A phenylalanine near the end of the target's chain stood out in the site studied here on Gp29: it projected from a helix into a cluster of hydrophobic side chains on a 91-residue minibinder. Nothing here was measured, and every structure and outcome was a computed prediction.

Target sequence: MKTLKDLRNDYNLTQEELAKLFEVSSRTIQNMEKDSSNIKDSLLSKYIVAFNVKYDEIFLGNEYENNVFSDEKKQSIIESFKQLQKV

Starting binder: SELEKKKKAEEMGMKLAKIVLDNLRKEYGDIEILRVKVQFRIDSEGNIRYHVRVRYKFPGSSIEYLNYVLFKFNSNGELLDVVVAESRLPQ

Co-folded model of the target and the binder:
């Protein structure tokens, strides 16, 4: 998964250049790169179209969430959810 | 109706949060839960993502951790994928 900052950097754009492209303020881009968890759908769609990525390829969250992803813990969660559905 | 869809999504969010909490306690035992946050987003195609964040610490430690779980559903309510990540929060 890629962050919004990763997408911008992959195309060698500054925050100001991206802000002009998306017709938003540079502050908006800065804020979204710090915490994208509440990004509006209209702005998220601009990232999807401009960077030719899928909705599911984008990580939405805080920048300090320098996360260690775990396939092992993923399976434990999936199994727990399947048990919930067995009412 | 849109109201019924929102209420159903909120109910599911609470169930998913319980799953995440139960799995954390199974893995780590006695931990202190500092914050639980659930957000959901529904895209234009009806796909639903649930973002579950649990901030926790071990007893006797000041170090805080974040467990992040993303549940991805299609418009029919079928689970497509789960993403799990752990991070140590800065002091």
């Amino acid at each position: 998964m890629k962050t919004l900052k990763d997408l911008r950097n992959d195309y060698n754009l500054t925050q100001e250049e991206l802000a002009k492209l998306f017709e938003v303020s540079s502050r908006t881009i800065q804020n979204m790169e710090k915490d994208s968890s509440n990004i509006k759908d209209s702005l998220l769609s601009k990232y999807i179209v401009a960077f030719n990525v899928k909705y599911d390829e984008i990580f939405l969250g805080n920048e300090y969430e320098n996360n260690v992803f775990s396939d092992e813990k993923k399976q434990s969660i999936i199994e727990s959810f399947k048990q919930l559905q067995k009412v | 109706s849109e109201l019924e869809k929102k209420k159903k999504a909120e109910e599911m969010g609470m169930k998913l949060a319980k799953i995440v909490l139960d799995n954390l306690r199974k893995e780590y035992g006695d931990i202190e839960i500092l914050r639980v946050k659930v957000q959901f987003r529904i895209d234009s195609e009806g796909n639903i993502r649930y973002h579950v964040r649990v901030r926790y610490k071990f007893p006797g430690s000041s170090i805080e951790y974040l467990n992040y779980v993303l549940f991805k559903f299609n418009s029919n309510g079928e689970l497509l994928d789960v993403v799990v990540a752990e991070s140590r929060l800065p002091q």

The first candidate was R49E, and with it the binder's hold was predicted to loosen. Binder Arg49, on strand 2, had rested against target Tyr55 and formed a salt bridge with Asp56. The variant could not be placed reliably, though repulsion between glutamate and that aspartate was a plausible cause.

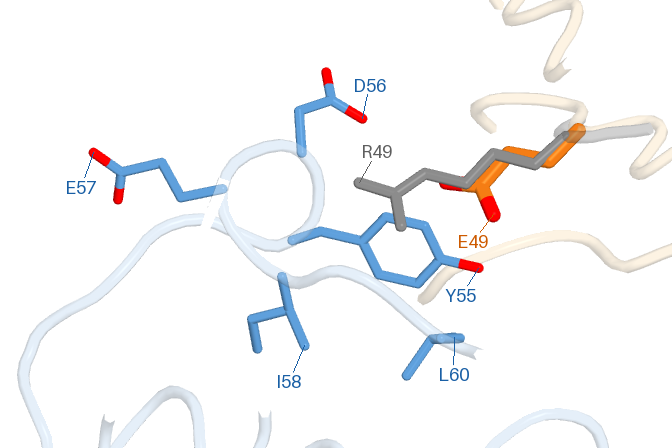
R49E is overlaid on the earlier pose near target Tyr55 and Asp56, with the old side chain gray, the new one orange and target residues blue. Here and below, any dashes link polar atoms that lie close in one sampled model; the text counts only contacts that most of the models share.

L16M, in helix 1, was flagged as probably leaving predicted affinity unchanged. Leucine and methionine both met the target's projecting Phe81, suggesting that either hydrophobic chain could serve. The starting design stayed in place.

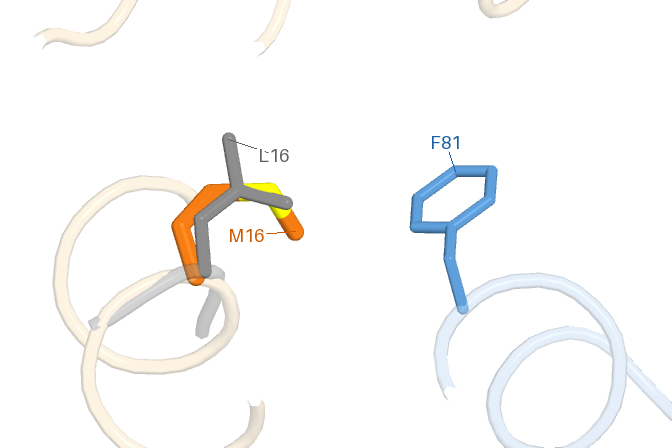
L16M is shown beside target Phe81.

In terms of predicted binding, E27Y was an improvement over the best design so far. Binder Glu27, in helix 1, had formed a salt bridge with target Lys73. Tyrosine instead lay across target Glu72, Lys73 and Ser76 and hydrogen-bonded to Glu72. Broader coverage of the helix apparently outweighed the lost charge pair, and the swap was kept.

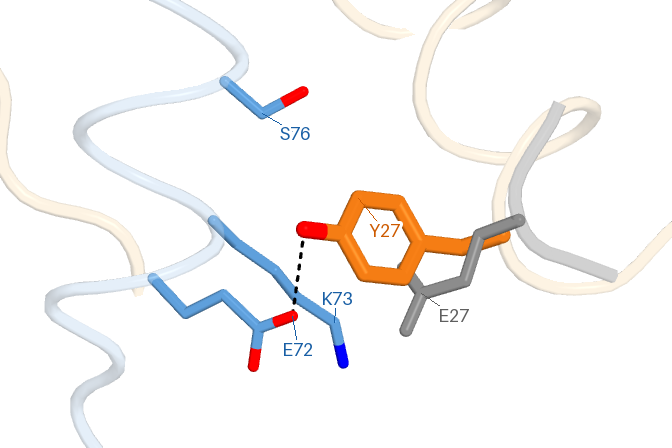
E27Y is shown with target Glu72, Lys73 and Ser76.

V69L, compared with the best design so far, was predicted to reduce affinity. This strand 3 position touched target Ile77 either way, but binder Tyr27 lost its packing against target Glu72, and binder Arg41 its hydrogen bond to target Ser37. The longer leucine may have nudged the partners out of alignment.

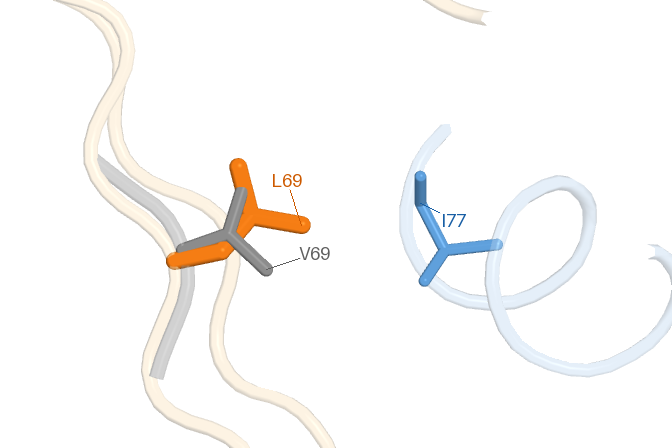
V69L is shown beside target Ile77.

With S87R present, the binder's grip was expected to weaken. Binder Ser87, on strand 4, had fitted against target Glu65 and Asn67. The arginine variant gave no dependable structure, so contacts could not explain the loss.

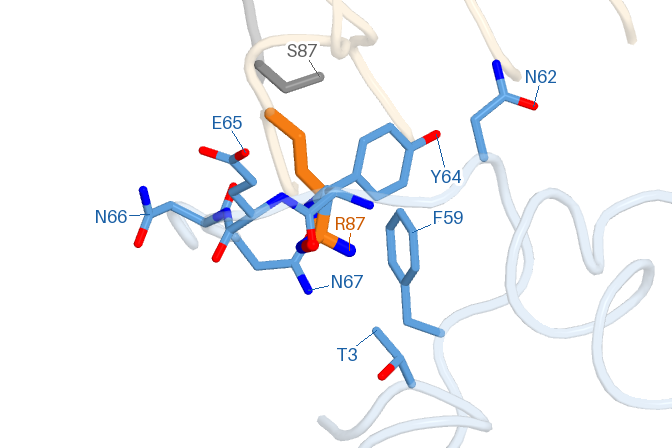
S87R is shown along target Tyr64, Glu65, Asn66 and Asn67.

P90K was flagged for a possible loss of predicted affinity. Binder Pro90, in the final loop, had leaned on target Tyr64, whereas lysine left the binding geometry uncertain. Proline's rigid ring often sits well against aromatics, and a flexible, charged chain was perhaps a poor substitute.

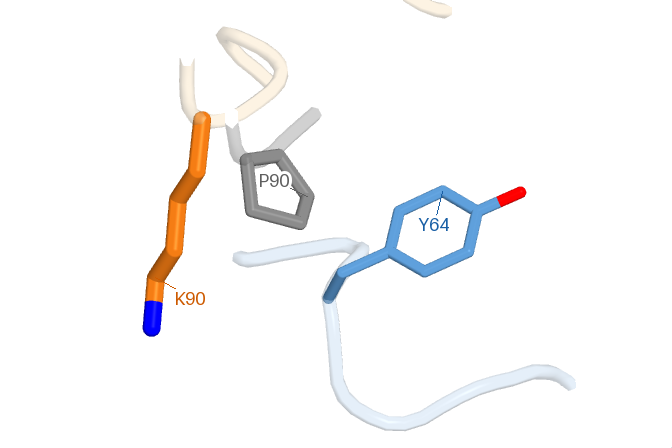
P90K is shown beside target Tyr64.

For modelled binding, Q39I was a step backward. Binder Gln39, on strand 1, had hydrogen-bonded to target Asn38 and the backbone of Ser37. Isoleucine, whose side chain cannot make such bonds, only grazed them. Binder Lys37 picked up a bond to target Asn38, but this seemingly did not compensate.

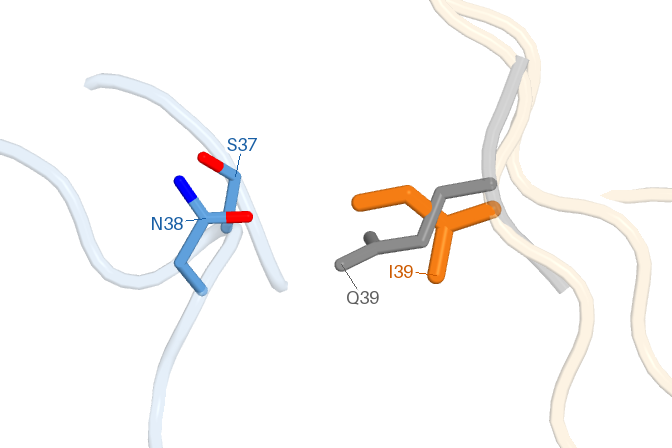
Q39I is shown with target Ser37 and Asn38.

R41T, set against the best design so far, was predicted to lower affinity. Binder Arg41, on strand 1, had done several jobs on the target: hydrogen bonding to the Ser37 and Ile39 backbone, packing against Ile39 and Tyr55, and pairing with Asp41. No trustworthy arrangement emerged for threonine, which was uncharged and probably too short to take over.

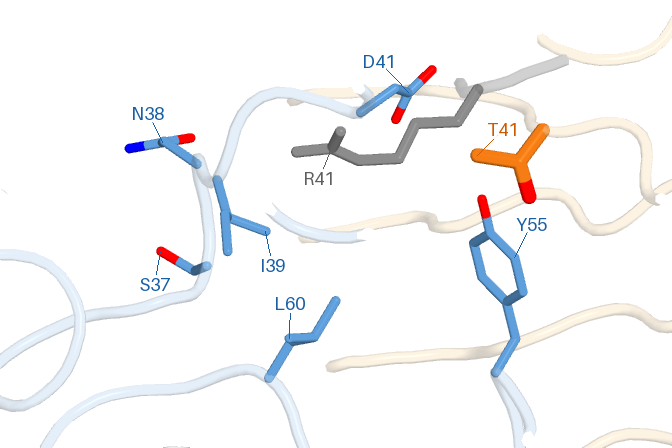
R41T is shown with target Ser37, Ile39, Asp41 and Tyr55.

Once R49K was introduced, the predicted hold slackened, and the complex could not be modelled with confidence. Lysine retained the charge that arginine had offered target Asp56, so charge alone seemed insufficient. Arginine's flat end group may have mattered for packing against target Tyr55.

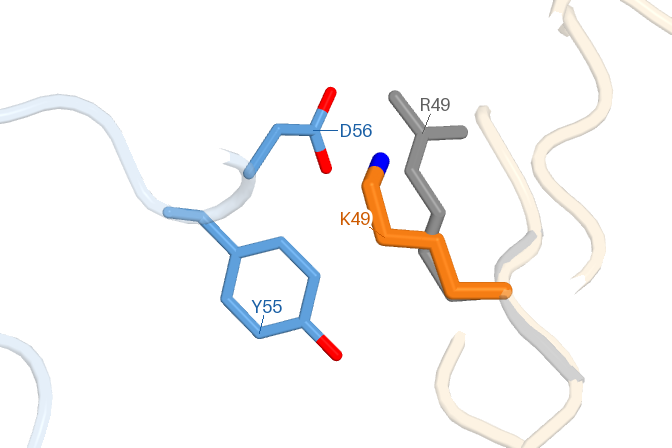
R49K is overlaid on the earlier pose beside target Tyr55 and Asp56.

R49Y was flagged for a possible gain in predicted affinity. Tyrosine gave up the salt bridge to target Asp56 but stayed against Tyr55, which binder His51 now packed against too. Taken with glutamate and lysine, this suggested that position 49 benefited more from a broad, flat surface than from charge. The swap was carried forward with E27Y.

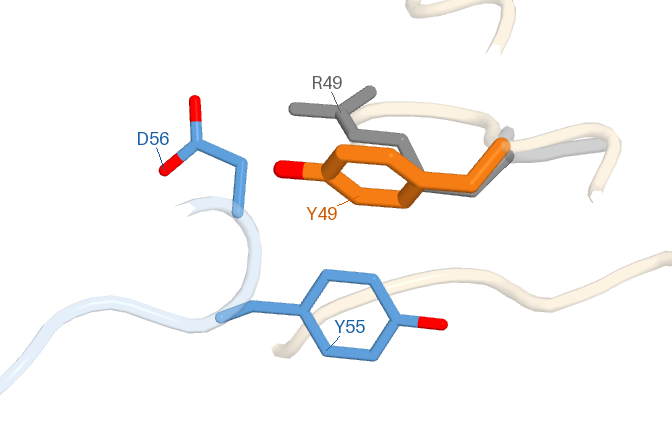
R49Y is shown with target Tyr55 and Asp56.

In computed binding, L89G fell behind the best design so far. Binder Leu89, in the final loop, had only brushed target Tyr64, and glycine made no lasting contact. So small a contact explained little, although glycine may also have made the loop too mobile.

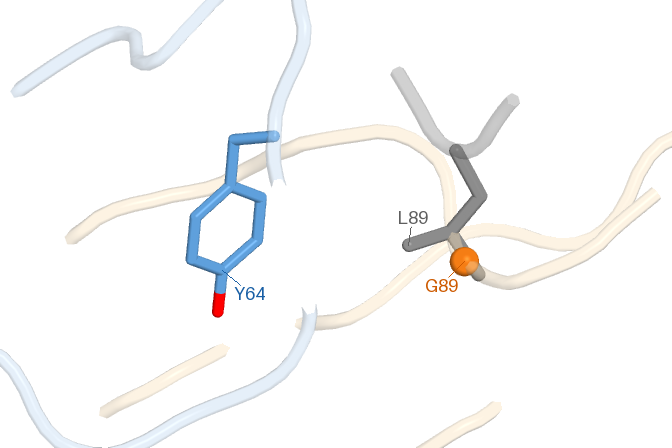
L89G is shown near target Tyr64.

L70R, compared with the best design so far, was predicted to enhance affinity. Binder Leu70, on strand 3, had scarcely reached target Met1 and Asp56. Arginine settled against Asp56 and hydrogen-bonded to its backbone, while binder Ser87 gained packing with target Glu65 and Asn66. A long, positive hydrogen-bond donor likely suited this acidic spot, and the swap was retained.

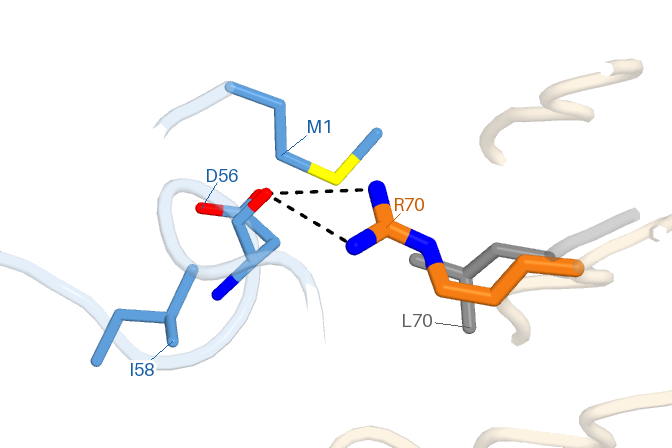
L70R is shown with target Met1, Asp56 and Ile58.

With S87R tried again on this newer design, the grip was expected to hold steady. Serine had touched target Glu65 and Asn66 and bonded to the Asn66 backbone. Arginine instead touched target Tyr64 and Asn67 and bonded to the Tyr64 backbone, apparently an even trade. It was not kept, but it showed that a swap's outcome can depend on the rest of the sequence.

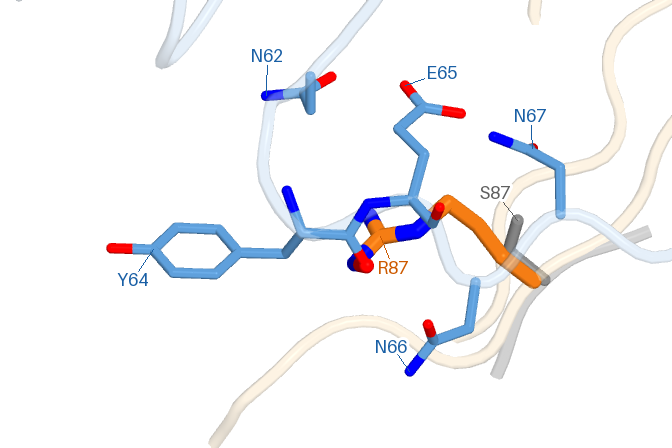
S87R is shown with target Asn62 and Tyr64 through Asn67.

R41E was flagged for a large loss of predicted affinity. Arginine had been bonding to the backbone of target Ser37 and Ile39 and pairing with Asp41, and the glutamate variant had no reliable placement. Threonine had merely removed the positive charge, whereas glutamate reversed it, so repulsion from Asp41 could explain the steeper drop.

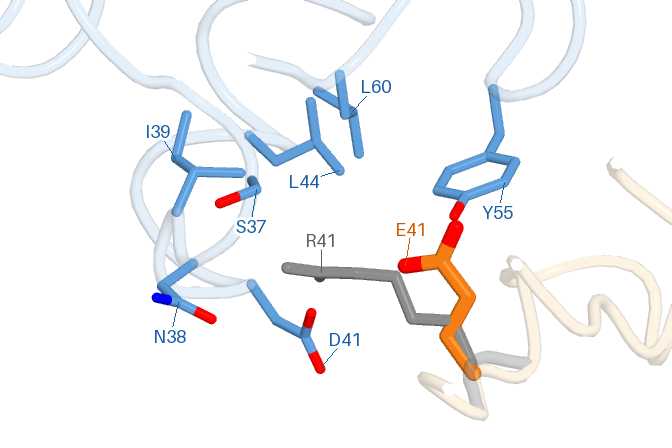
R41E is overlaid on the earlier pose near target Ser37, Ile39, Asp41, Tyr55 and Leu60.

As far as predicted binding went, F73W was a setback. Both rings at this strand 3 position met target Phe81, but with tryptophan, binder Ile19 lost contact with target Ser80, and binder Ser87 its packing against target Asn66. The larger ring may have disturbed an already snug cluster.

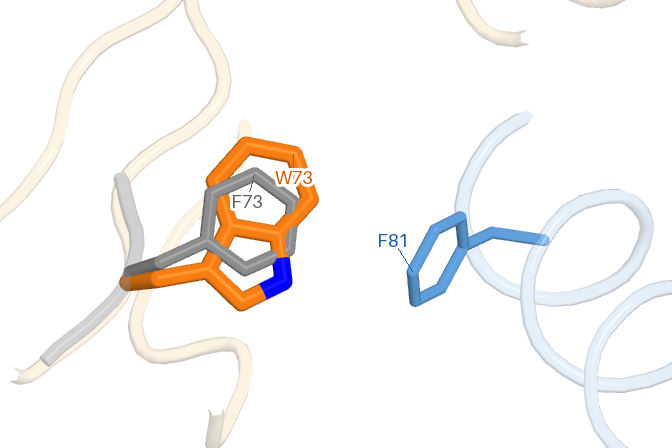
F73W is shown beside target Phe81.

V83L, relative to the best design so far, was predicted to preserve affinity. Either side chain on strand 4 lay against target Met1 and Phe69, so the extra carbon found no new partner. Binder Arg53 gained a salt bridge to target Glu65, while binder Ser87 lost packing with target Asn66. Valine stayed.

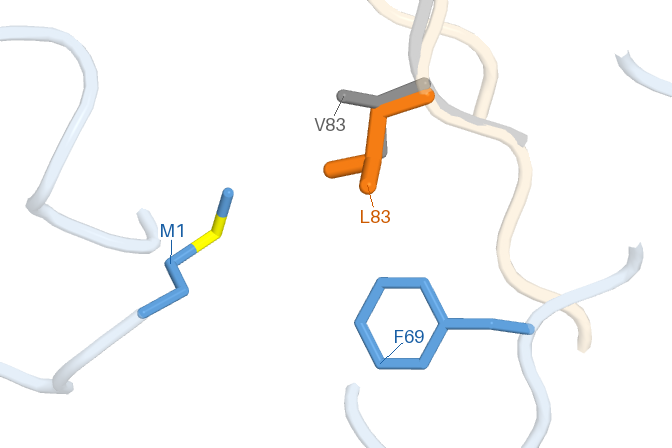
V83L is shown with target Met1 and Phe69.

Provided R55W was present, the binder's hold was predicted to tighten greatly. Binder Arg55, on strand 2, had made no consistent target contact, and tryptophan only skimmed target Tyr64. Elsewhere, binder Arg53 gained packing and a salt bridge with target Glu65, and binder Ser87 bonded to the backbone of target Asn67, though some packing with target Met1 and Asn66 was lost. Tryptophan may have helped seat the sheet against this target loop, but the contacts did not fully explain so large a gain: the same salt bridge had appeared with V83L to no net benefit. The swap was kept.

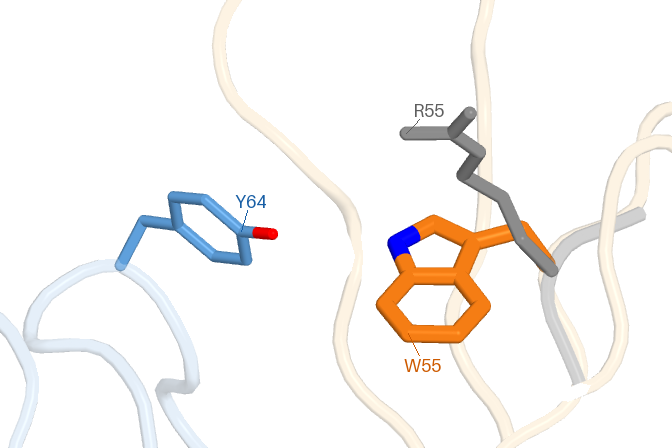
R55W is shown near target Tyr64.

The best design overall carried E27Y/R49Y/R55W/L70R and was predicted to bind far better than the start, in a confidently modelled complex.

Final binder: SELEKKKKAEEMGMKLAKIVLDNLRKYYGDIEILRVKVQFRIDSEGNIYYHVRVWYKFPGSSIEYLNYVRFKFNSNGELLDVVVAESRLPQ

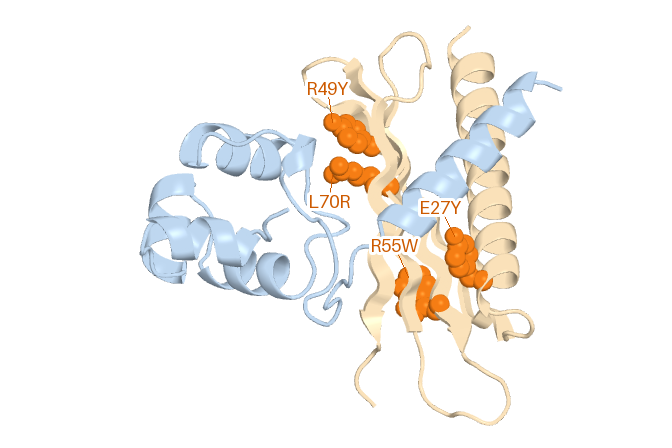
The whole final complex is shown with the target pale blue, the binder pale orange and the E27Y/R49Y/R55W/L70R side chains as orange spheres.

Along the target helix, the predictions favored hydrophobic side chains of moderate size, with binder Leu16, Ile19, Phe73 and Leu79 around target Phe81, and valine over leucine at binder position 69. Near target Glu72 and Lys73, they preferred tyrosine to glutamate at binder position 27.

Around target Asn38, Asp41, Tyr55 and Asp56, they favored a binder with a hydrogen-bonding glutamine at 39, arginines at 41 and 70, and a flat aromatic at 49. Along the target loop from Tyr64 to Ser70, the favored binder paired its backbone through Val84 and Glu86, kept Ser87, and placed Trp55, Leu89 and Pro90 near target Tyr64.

The predictions argued against acidic side chains at binder positions 49 and especially 41, and against threonine at 41, lysine at 49 or isoleucine at 39. They also disfavored extra bulk at 69 or 73 and more flexible replacements at 89 or 90.